# Reading a nanobody interface, one swap at a time

The target is a LexA repressor DNA-binding domain-containing protein from Enterococcus.

Target sequence: MKTANRILLCIFNYRQEHDYSPAVREICGIVGLSSSSTVHKYMNRLREQKLINYVDGKSRTTTITAKGHKLVHELLNQHKKLSL

Starting nanobody, numbered sequentially along the chain: QVQLQESGGGLVQAGGSLRLSCAASGSSLRRYSTGWYRQAPGKQRELLASILGNGSTSYADSVKDRFTISRDNAKNTVYLQINSLKPEDTAVYYCNSDRVSVDLLSSTYWGQGTQVTVSS

Here is the predicted structure of the unmutated complex.
């Protein structure tokens, strides 16, 4: 699975578990990336694609858009099809 | 671990409605993505609707005007309301639950299915 999609799923799952958004350092640990700058690069790509929103320079402000939720639905459905 | 059981199927005349239920035991569906699928004889199983743990819903274009997915957390049950039924809606309807994971290696759980038959 593409790293950007792994980060999107990480944000979704984290928000389900904690009722608040993950910090970038926590995303690094969960998805197995060693560099916060790499996570920031992927998050900026996701924001440019209108899949997430966040406030630059503020921790734990990431939210998932309606388009982002649609992609979460699609990723999970693709997984379910492979399990058939 | 989650065990799923569908119910609410049956024989119905065209234009009718049914409410299908997917009752879960073993774990709360609040942490799962739950979807409804159907499979008619000789066809591939197709996704109709899904609901994420946070309540976000998605629908296949073919059914979005007639079908509604919902969840009752107190009963740990996901519903599919199927309205304005047509003979081509005849199929076995399945529910499925999956926990969101970054690697999508989590277990996927399927019910045994409930038959919906729509007569003209």
């Amino acid at each position: 699975m593409k790293t950007a999609n792994r980060i999107l799923l990480c944000i979704f799952n984290y928000r389900q578990e904690h009722d608040y958004s993950p910090a970038v350092r926590e995303i690094c640990g969960i998805v197995g990336l060693s560099s916060s700058s790499t996570v920031h690069k992927y998050m900026n790509r996701l924001r440019e694609q209108k899949l997430i929103n966040y406030v630059d320079g503020k921790s734990r402000t990431t939210t998932i858009t309606a388009k982002g939720h649609k992609l979460v639905h699609e990723l999970l459905n693709q997984h379910k099809k492979l399990s058939l | 671990q989650v065990q799923l059981q569908e119910s609410g199927g049956g024989l119905v005349q065209a234009g009718g409605s049914l409410r299908l239920s997917c009752a879960a035991s073993g774990s709360s569906l609040r942490r799962y993505s739950t979807g409804w699928y159907r499979q008619a004889p000789g066809k591939q199983r197709e996704l109709l609707a899904s609901i994420l743990g946070n309540g976000s819903t998605s629908y296949a274009d073919s059914v979005k005007d007639r079908f509604t997915i919902s969840r009752d957390n107190a009963k740990n049950t996901v519903y599919l309301q199927i309205n304005s039924l047509k003979p081509e809606d005849t199929a076995v309807y399945y529910c499925n639950s999956d926990r969101v994971s970054v690697d999508l290696l989590s277990s996927t759980y399927w019910g045994q299915g409930t038959q919906v038959t729509v007569s003209s």

Every structure and binding effect here, however plausible, is computed rather than measured.

## 1. L52F

The binder's Leu52, in CDR2, rests against the target's Phe12, Val72 and His73. What is the net effect on binding when the starting design, our incumbent, takes L52F?

A large predicted loss. The mutant cannot be placed reliably on the target, perhaps because a rigid ring does not fit the space leucine fills.

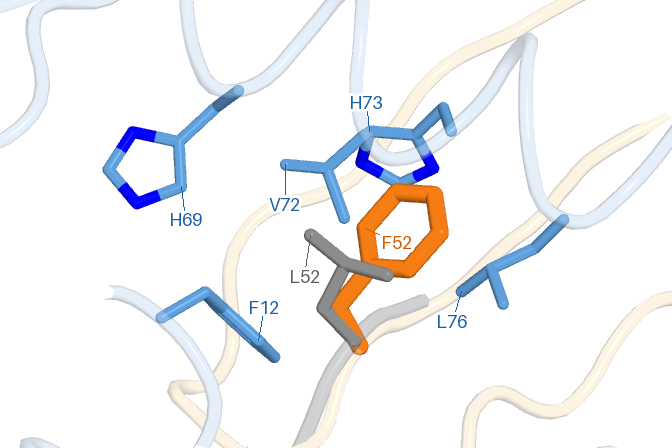
L52F laid onto the earlier design's pose near target Phe12, Val72 and His73, with the old side chain gray, the new one orange and target residues blue. Each close-up shows one of several predicted models, with close polar atoms joined by dashes; the description keeps to bonds found in a majority of the models.

## 2. S58N

Ser58, also in CDR2, lies against the target's His73. What happens to binding with S58N?

It is predicted to go up, and this mutant becomes the incumbent. Asn58 still touches His73, while the binder's Thr108 loses a hydrogen bond to target His79. A larger polar side chain may cover the histidine better, though the contacts show no clear cause.

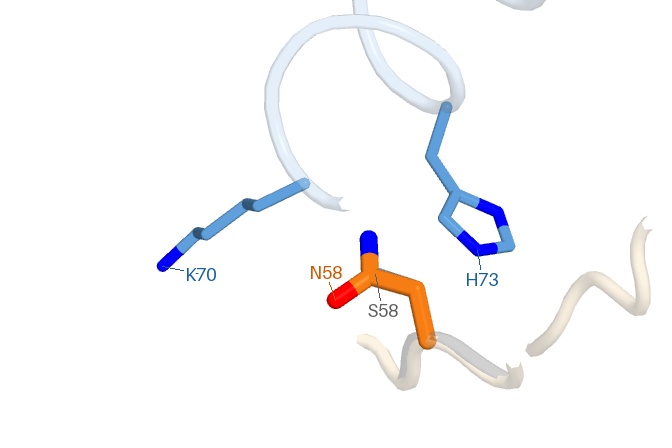
S58N with target Lys70 and His73.

## 3. L52F

With Asn58 in place, Leu52 still meets target Phe12, Val72 and His73. Where does L52F stand relative to this incumbent?

Far behind, in the prediction. Again no dependable arrangement emerges, so the nearby asparagine does not seem to make room for a ring.

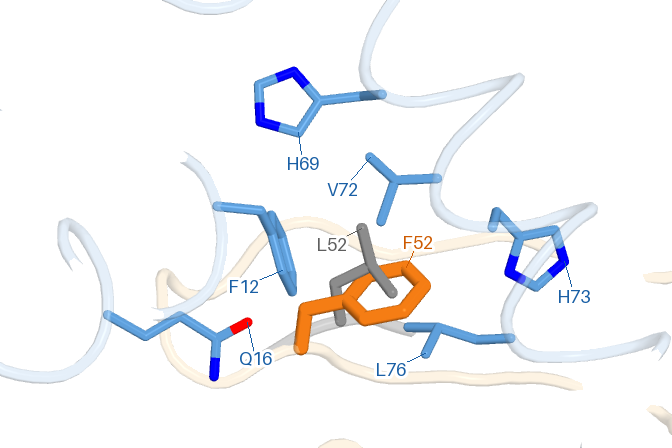
L52F among target Phe12, Val72, His73 and Leu76.

## 4. R31I

In the incumbent, CDR1's Arg31 makes a backbone hydrogen bond with target Gln16. After R31I, does the binder hold the target more or less avidly?

Less avidly, the modelling suggests. Ile31 keeps that bond, and contact with target Leu9 passes from the binder's Leu104 to Val102. The loss may be electrostatic: arginine pairs with target Glu17 in the starting design, which isoleucine cannot do.

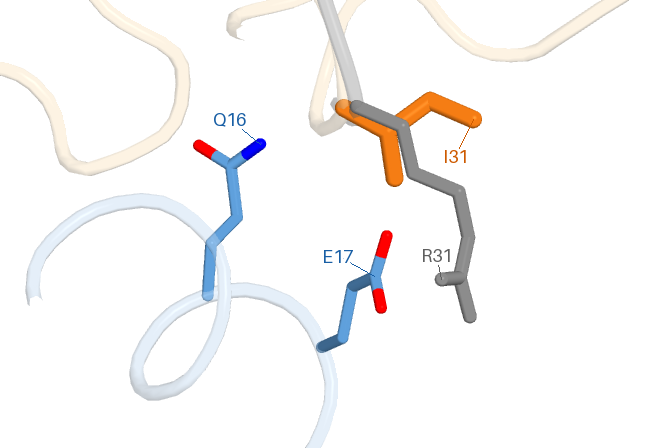
R31I beside target Gln16 and Glu17.

## 5. V100F

Val100, in CDR3, nestles against target Phe12 and Leu76. Suppose you are deciding whether to order V100F: does it bind better or worse than the incumbent?

Worse; predicted binding drops. Phe100 keeps Leu76 and reaches Leu9 and Asn13, but leaves Phe12. The binder's Val102 gains target Ile30, and Ser106 bonds to His79.

Against that, the binder loses Asp103's salt bridge to Arg6, Leu104's backbone bond to His79 and Asn54's contact with Phe12. The ring probably pushes the loop out of its seat.

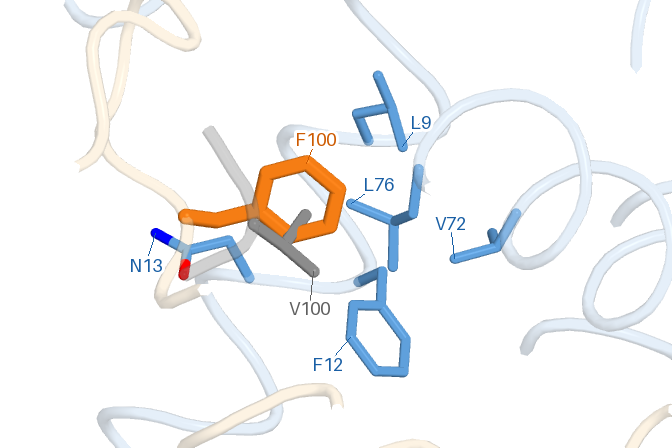
V100F with target Leu9, Phe12, Asn13 and Leu76.

## 6. L52M

Return to Leu52 and its target neighbours Phe12, Val72 and His73. What is the net effect of giving the incumbent L52M?

A large computed loss, with no trustworthy complex. Methionine is hydrophobic and close to leucine in volume, so bulk alone cannot explain this position. Leucine's compact, branched shape may be what counts.

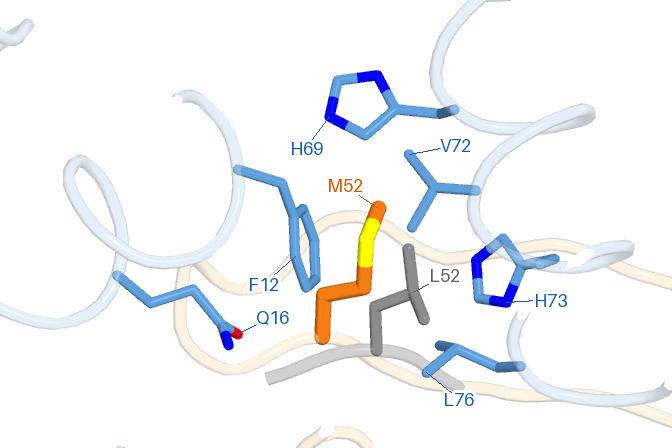
L52M among target Phe12, Val72, His73 and Leu76.

## 7. I51L

Ile51, in CDR2, only grazes target His73. What happens to binding with I51L?

It is expected to stay about the same, and the incumbent stays. Leu51 is just as marginal, although the binder's Val100 picks up packing and a backbone hydrogen bond with target Asn13. A conservative swap with so little target contact presumably has little to disturb.

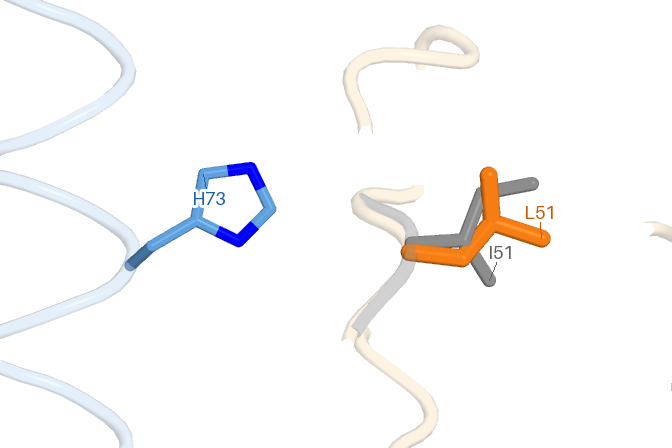
I51L near target His73.

## 8. L104G

CDR3's Leu104 touches target Met1, Leu9, Leu75, Leu76 and His79, and makes a backbone hydrogen bond with His79. Where does L104G stand against the incumbent?

Far behind in predicted binding. Gly104 has no lasting contact, and the binder's Asn54 and Val100 both leave target Phe12. Val102 gains Leu9 and a backbone bond with Arg6, evidently too little in return. Glycine likely leaves a hydrophobic patch uncovered and loosens the loop.

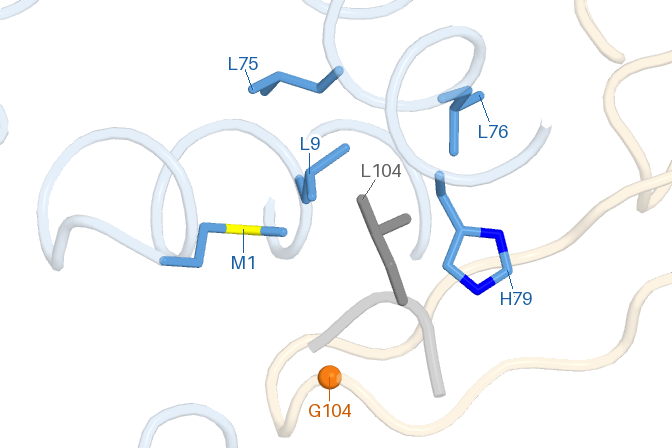
L104G with target Met1, Leu9, Leu75, Leu76 and His79.

## 9. R99L

Arg99, in CDR3, forms a salt bridge with target Glu17. After R99L, is the target bound more or less avidly?

Less avidly, by the prediction. Leu99 finds no stable partner. The binder's Arg30 gains a hydrogen bond to the backbone of target Gln16, while framework Tyr37 loses its bond to Asn77. The simplest reading is that a hydrocarbon cannot replace the positive charge facing Glu17.

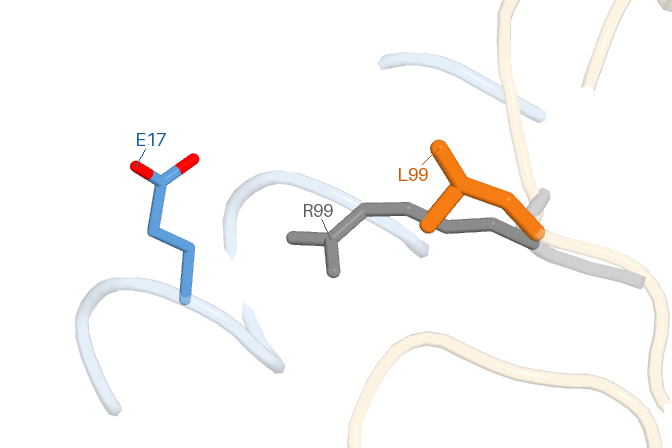
R99L near target Glu17.

## 10. L52Y

Consider Leu52 again, set against target Phe12, Val72 and His73. If you order L52Y, should you expect better or worse binding than the incumbent's?

Much worse; predicted binding falls, and the mutant has no credible placement. Tyrosine's hydroxyl could in principle bond to a histidine, but its ring, like phenylalanine's, seems the wrong shape for this site.

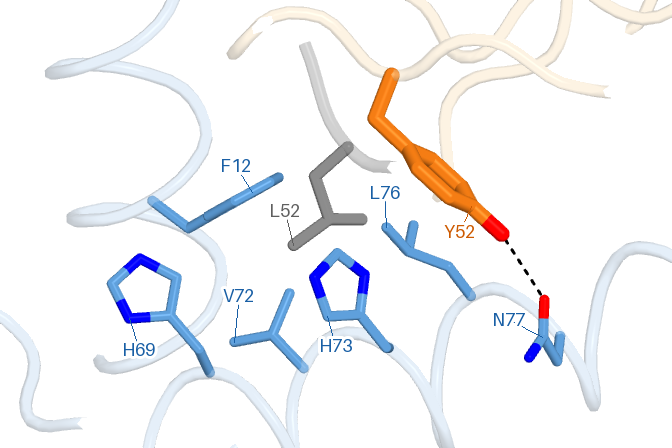
L52Y among target Phe12, Val72, His73 and Asn77.

## 11. S56R

Ser56, in CDR2, touches target His69 and hydrogen-bonds to His73, with a backbone bond as well. What is the net effect of S56R?

A large predicted loss. The model settles on no convincing complex, so we cannot read new contacts. A long, positively charged side chain may be hard to accommodate beside these histidines.

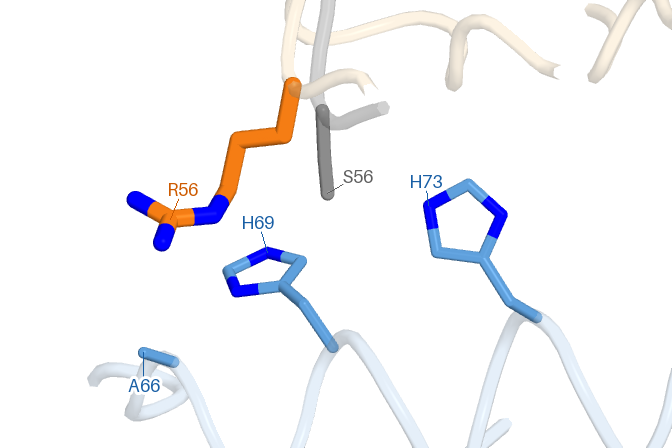
S56R with target Ala66, His69 and His73.

## 12. T57A

Next door, the binder's Thr57 merely brushes target His73. What happens to binding with T57A?

It goes down in the prediction. Ala57 brushes His73 too, and the binder's Arg30 gains a salt bridge with target Asp19. But the binder's Tyr37, Arg45 and Asn54 lose their holds on Asn77, Leu84 and Phe12, respectively. Local contacts do not explain this; threonine may help keep CDR2 in shape.

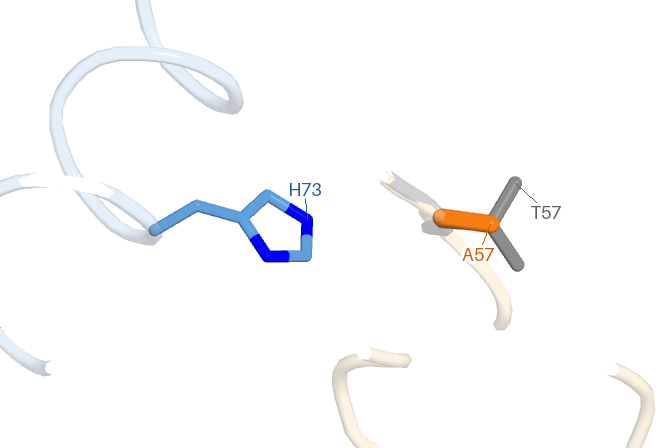
T57A near target His73.

## 13. S33E

CDR1's Ser33 makes a backbone hydrogen bond with target Lys80. Where does S33E stand relative to the incumbent?

Far behind, as modelled, with no reliable binding arrangement. Glutamate near lysine sounds attractive, but the binder's Tyr37, Asn96 and Asp98 already surround Lys80. There may be no room for a longer side chain or another negative charge.

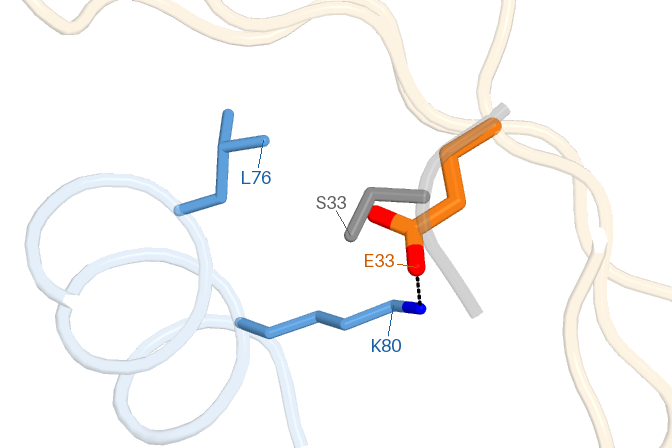
S33E with target Leu76 and Lys80.

## 14. S56N

The binder's Ser56 lies against target His69 and bonds to His73, in part through backbone. After S56N, does the binder hold on more or less avidly?

More avidly, the prediction says, and the new incumbent carries S56N+S58N. Asn56 keeps the His69 contact and a hydrogen bond to His73, though the backbone bond goes. Framework Trp110 gains packing against target Lys80. A short, neutral amide may suit the histidines where arginine does not, although the contacts leave the gain partly unexplained.

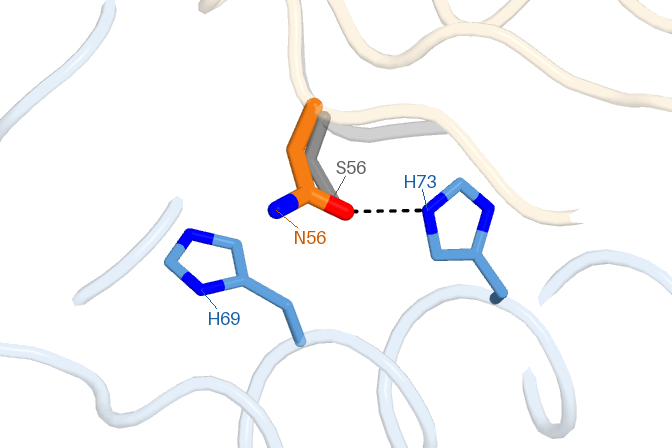
S56N beside target His69 and His73.

## 15. L52F

With asparagines at binder positions 56 and 58, Leu52 keeps its place against target Phe12, Val72 and His73. Would an order for L52F bring a better or worse binder than this incumbent?

A far worse one, as computed. Once more the complex cannot be modelled with confidence, suggesting that the preference for leucine outlasts changes around it.

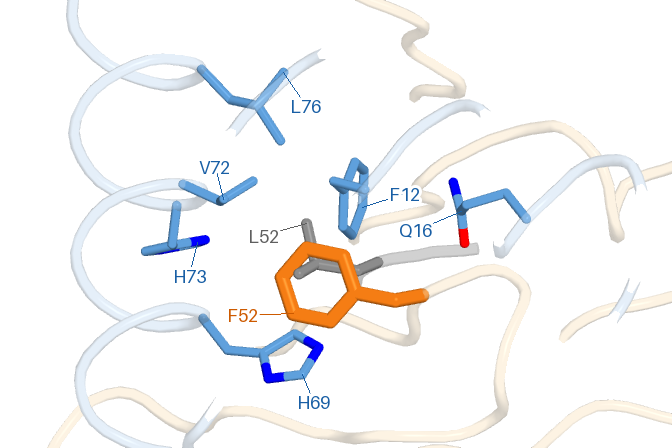
L52F with target Phe12, His69, Val72 and His73.

## 16. D98L

Asp98, in CDR3, hydrogen-bonds to target His79 and lies against Lys80. What is the net effect of giving the incumbent D98L?

A large loss in predicted binding, and no dependable placement. Leucine is broadly similar in shape but offers neither a hydrogen-bond acceptor nor a negative charge, both of which probably matter beside a histidine and a lysine.

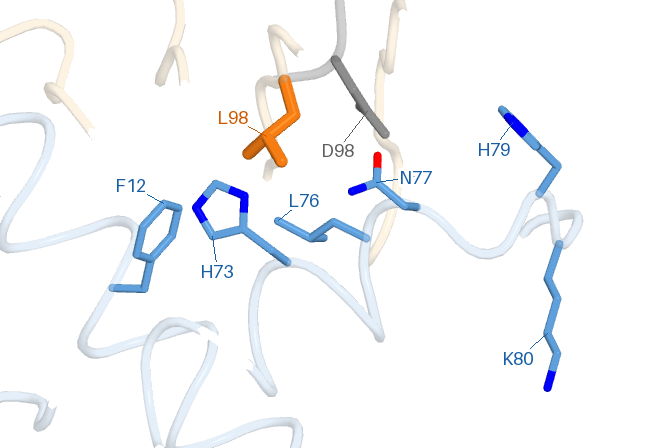
D98L with target Leu76, His79 and Lys80.

## What this target wants from a binder

The best design overall is S56N+S58N. It is predicted to bind better than the starting nanobody, with moderate confidence in the modelled interface.

Its sequence: QVQLQESGGGLVQAGGSLRLSCAASGSSLRRYSTGWYRQAPGKQRELLASILGNGNTNYADSVKDRFTISRDNAKNTVYLQINSLKPEDTAVYYCNSDRVSVDLLSSTYWGQGTQVTVSS

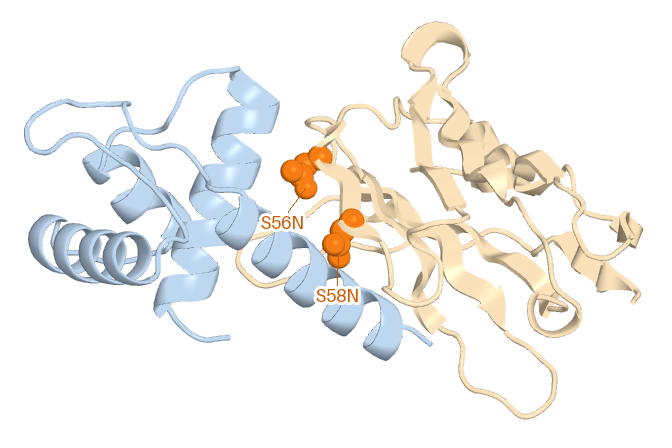
The whole final complex, target pale blue and binder pale orange, with the side chains that differ from the start as orange spheres.

The predictions favor branched hydrophobic side chains against the target's helices. Binder Leu52 meets Phe12, Val72 and His73; Val100 meets Leu9 and Leu76; and Leu104 covers Met1, Leu9, Leu75 and His79. Avoid rings at 52 and 100, methionine at 52 and glycine at 104.

Along target His69 and His73, they favor short, neutral polar groups: asparagine at binder positions 56 and 58, and no arginine at 56. Thr57 is worth keeping despite its slight contact, while position 51 accepts isoleucine or leucine.

They also favor keeping the charged partners: binder Arg31 and Arg99 toward target Glu17, and Asp98 beside His79 and Lys80. Hydrophobic swaps at all three fare worse. Binder Asp103 pairs with Arg6, and the framework touches Asn77, Lys80 and Leu84, though no swap tests these directly. At binder position 33, the predictions favor the small serine over glutamate, even with target Lys80 close by.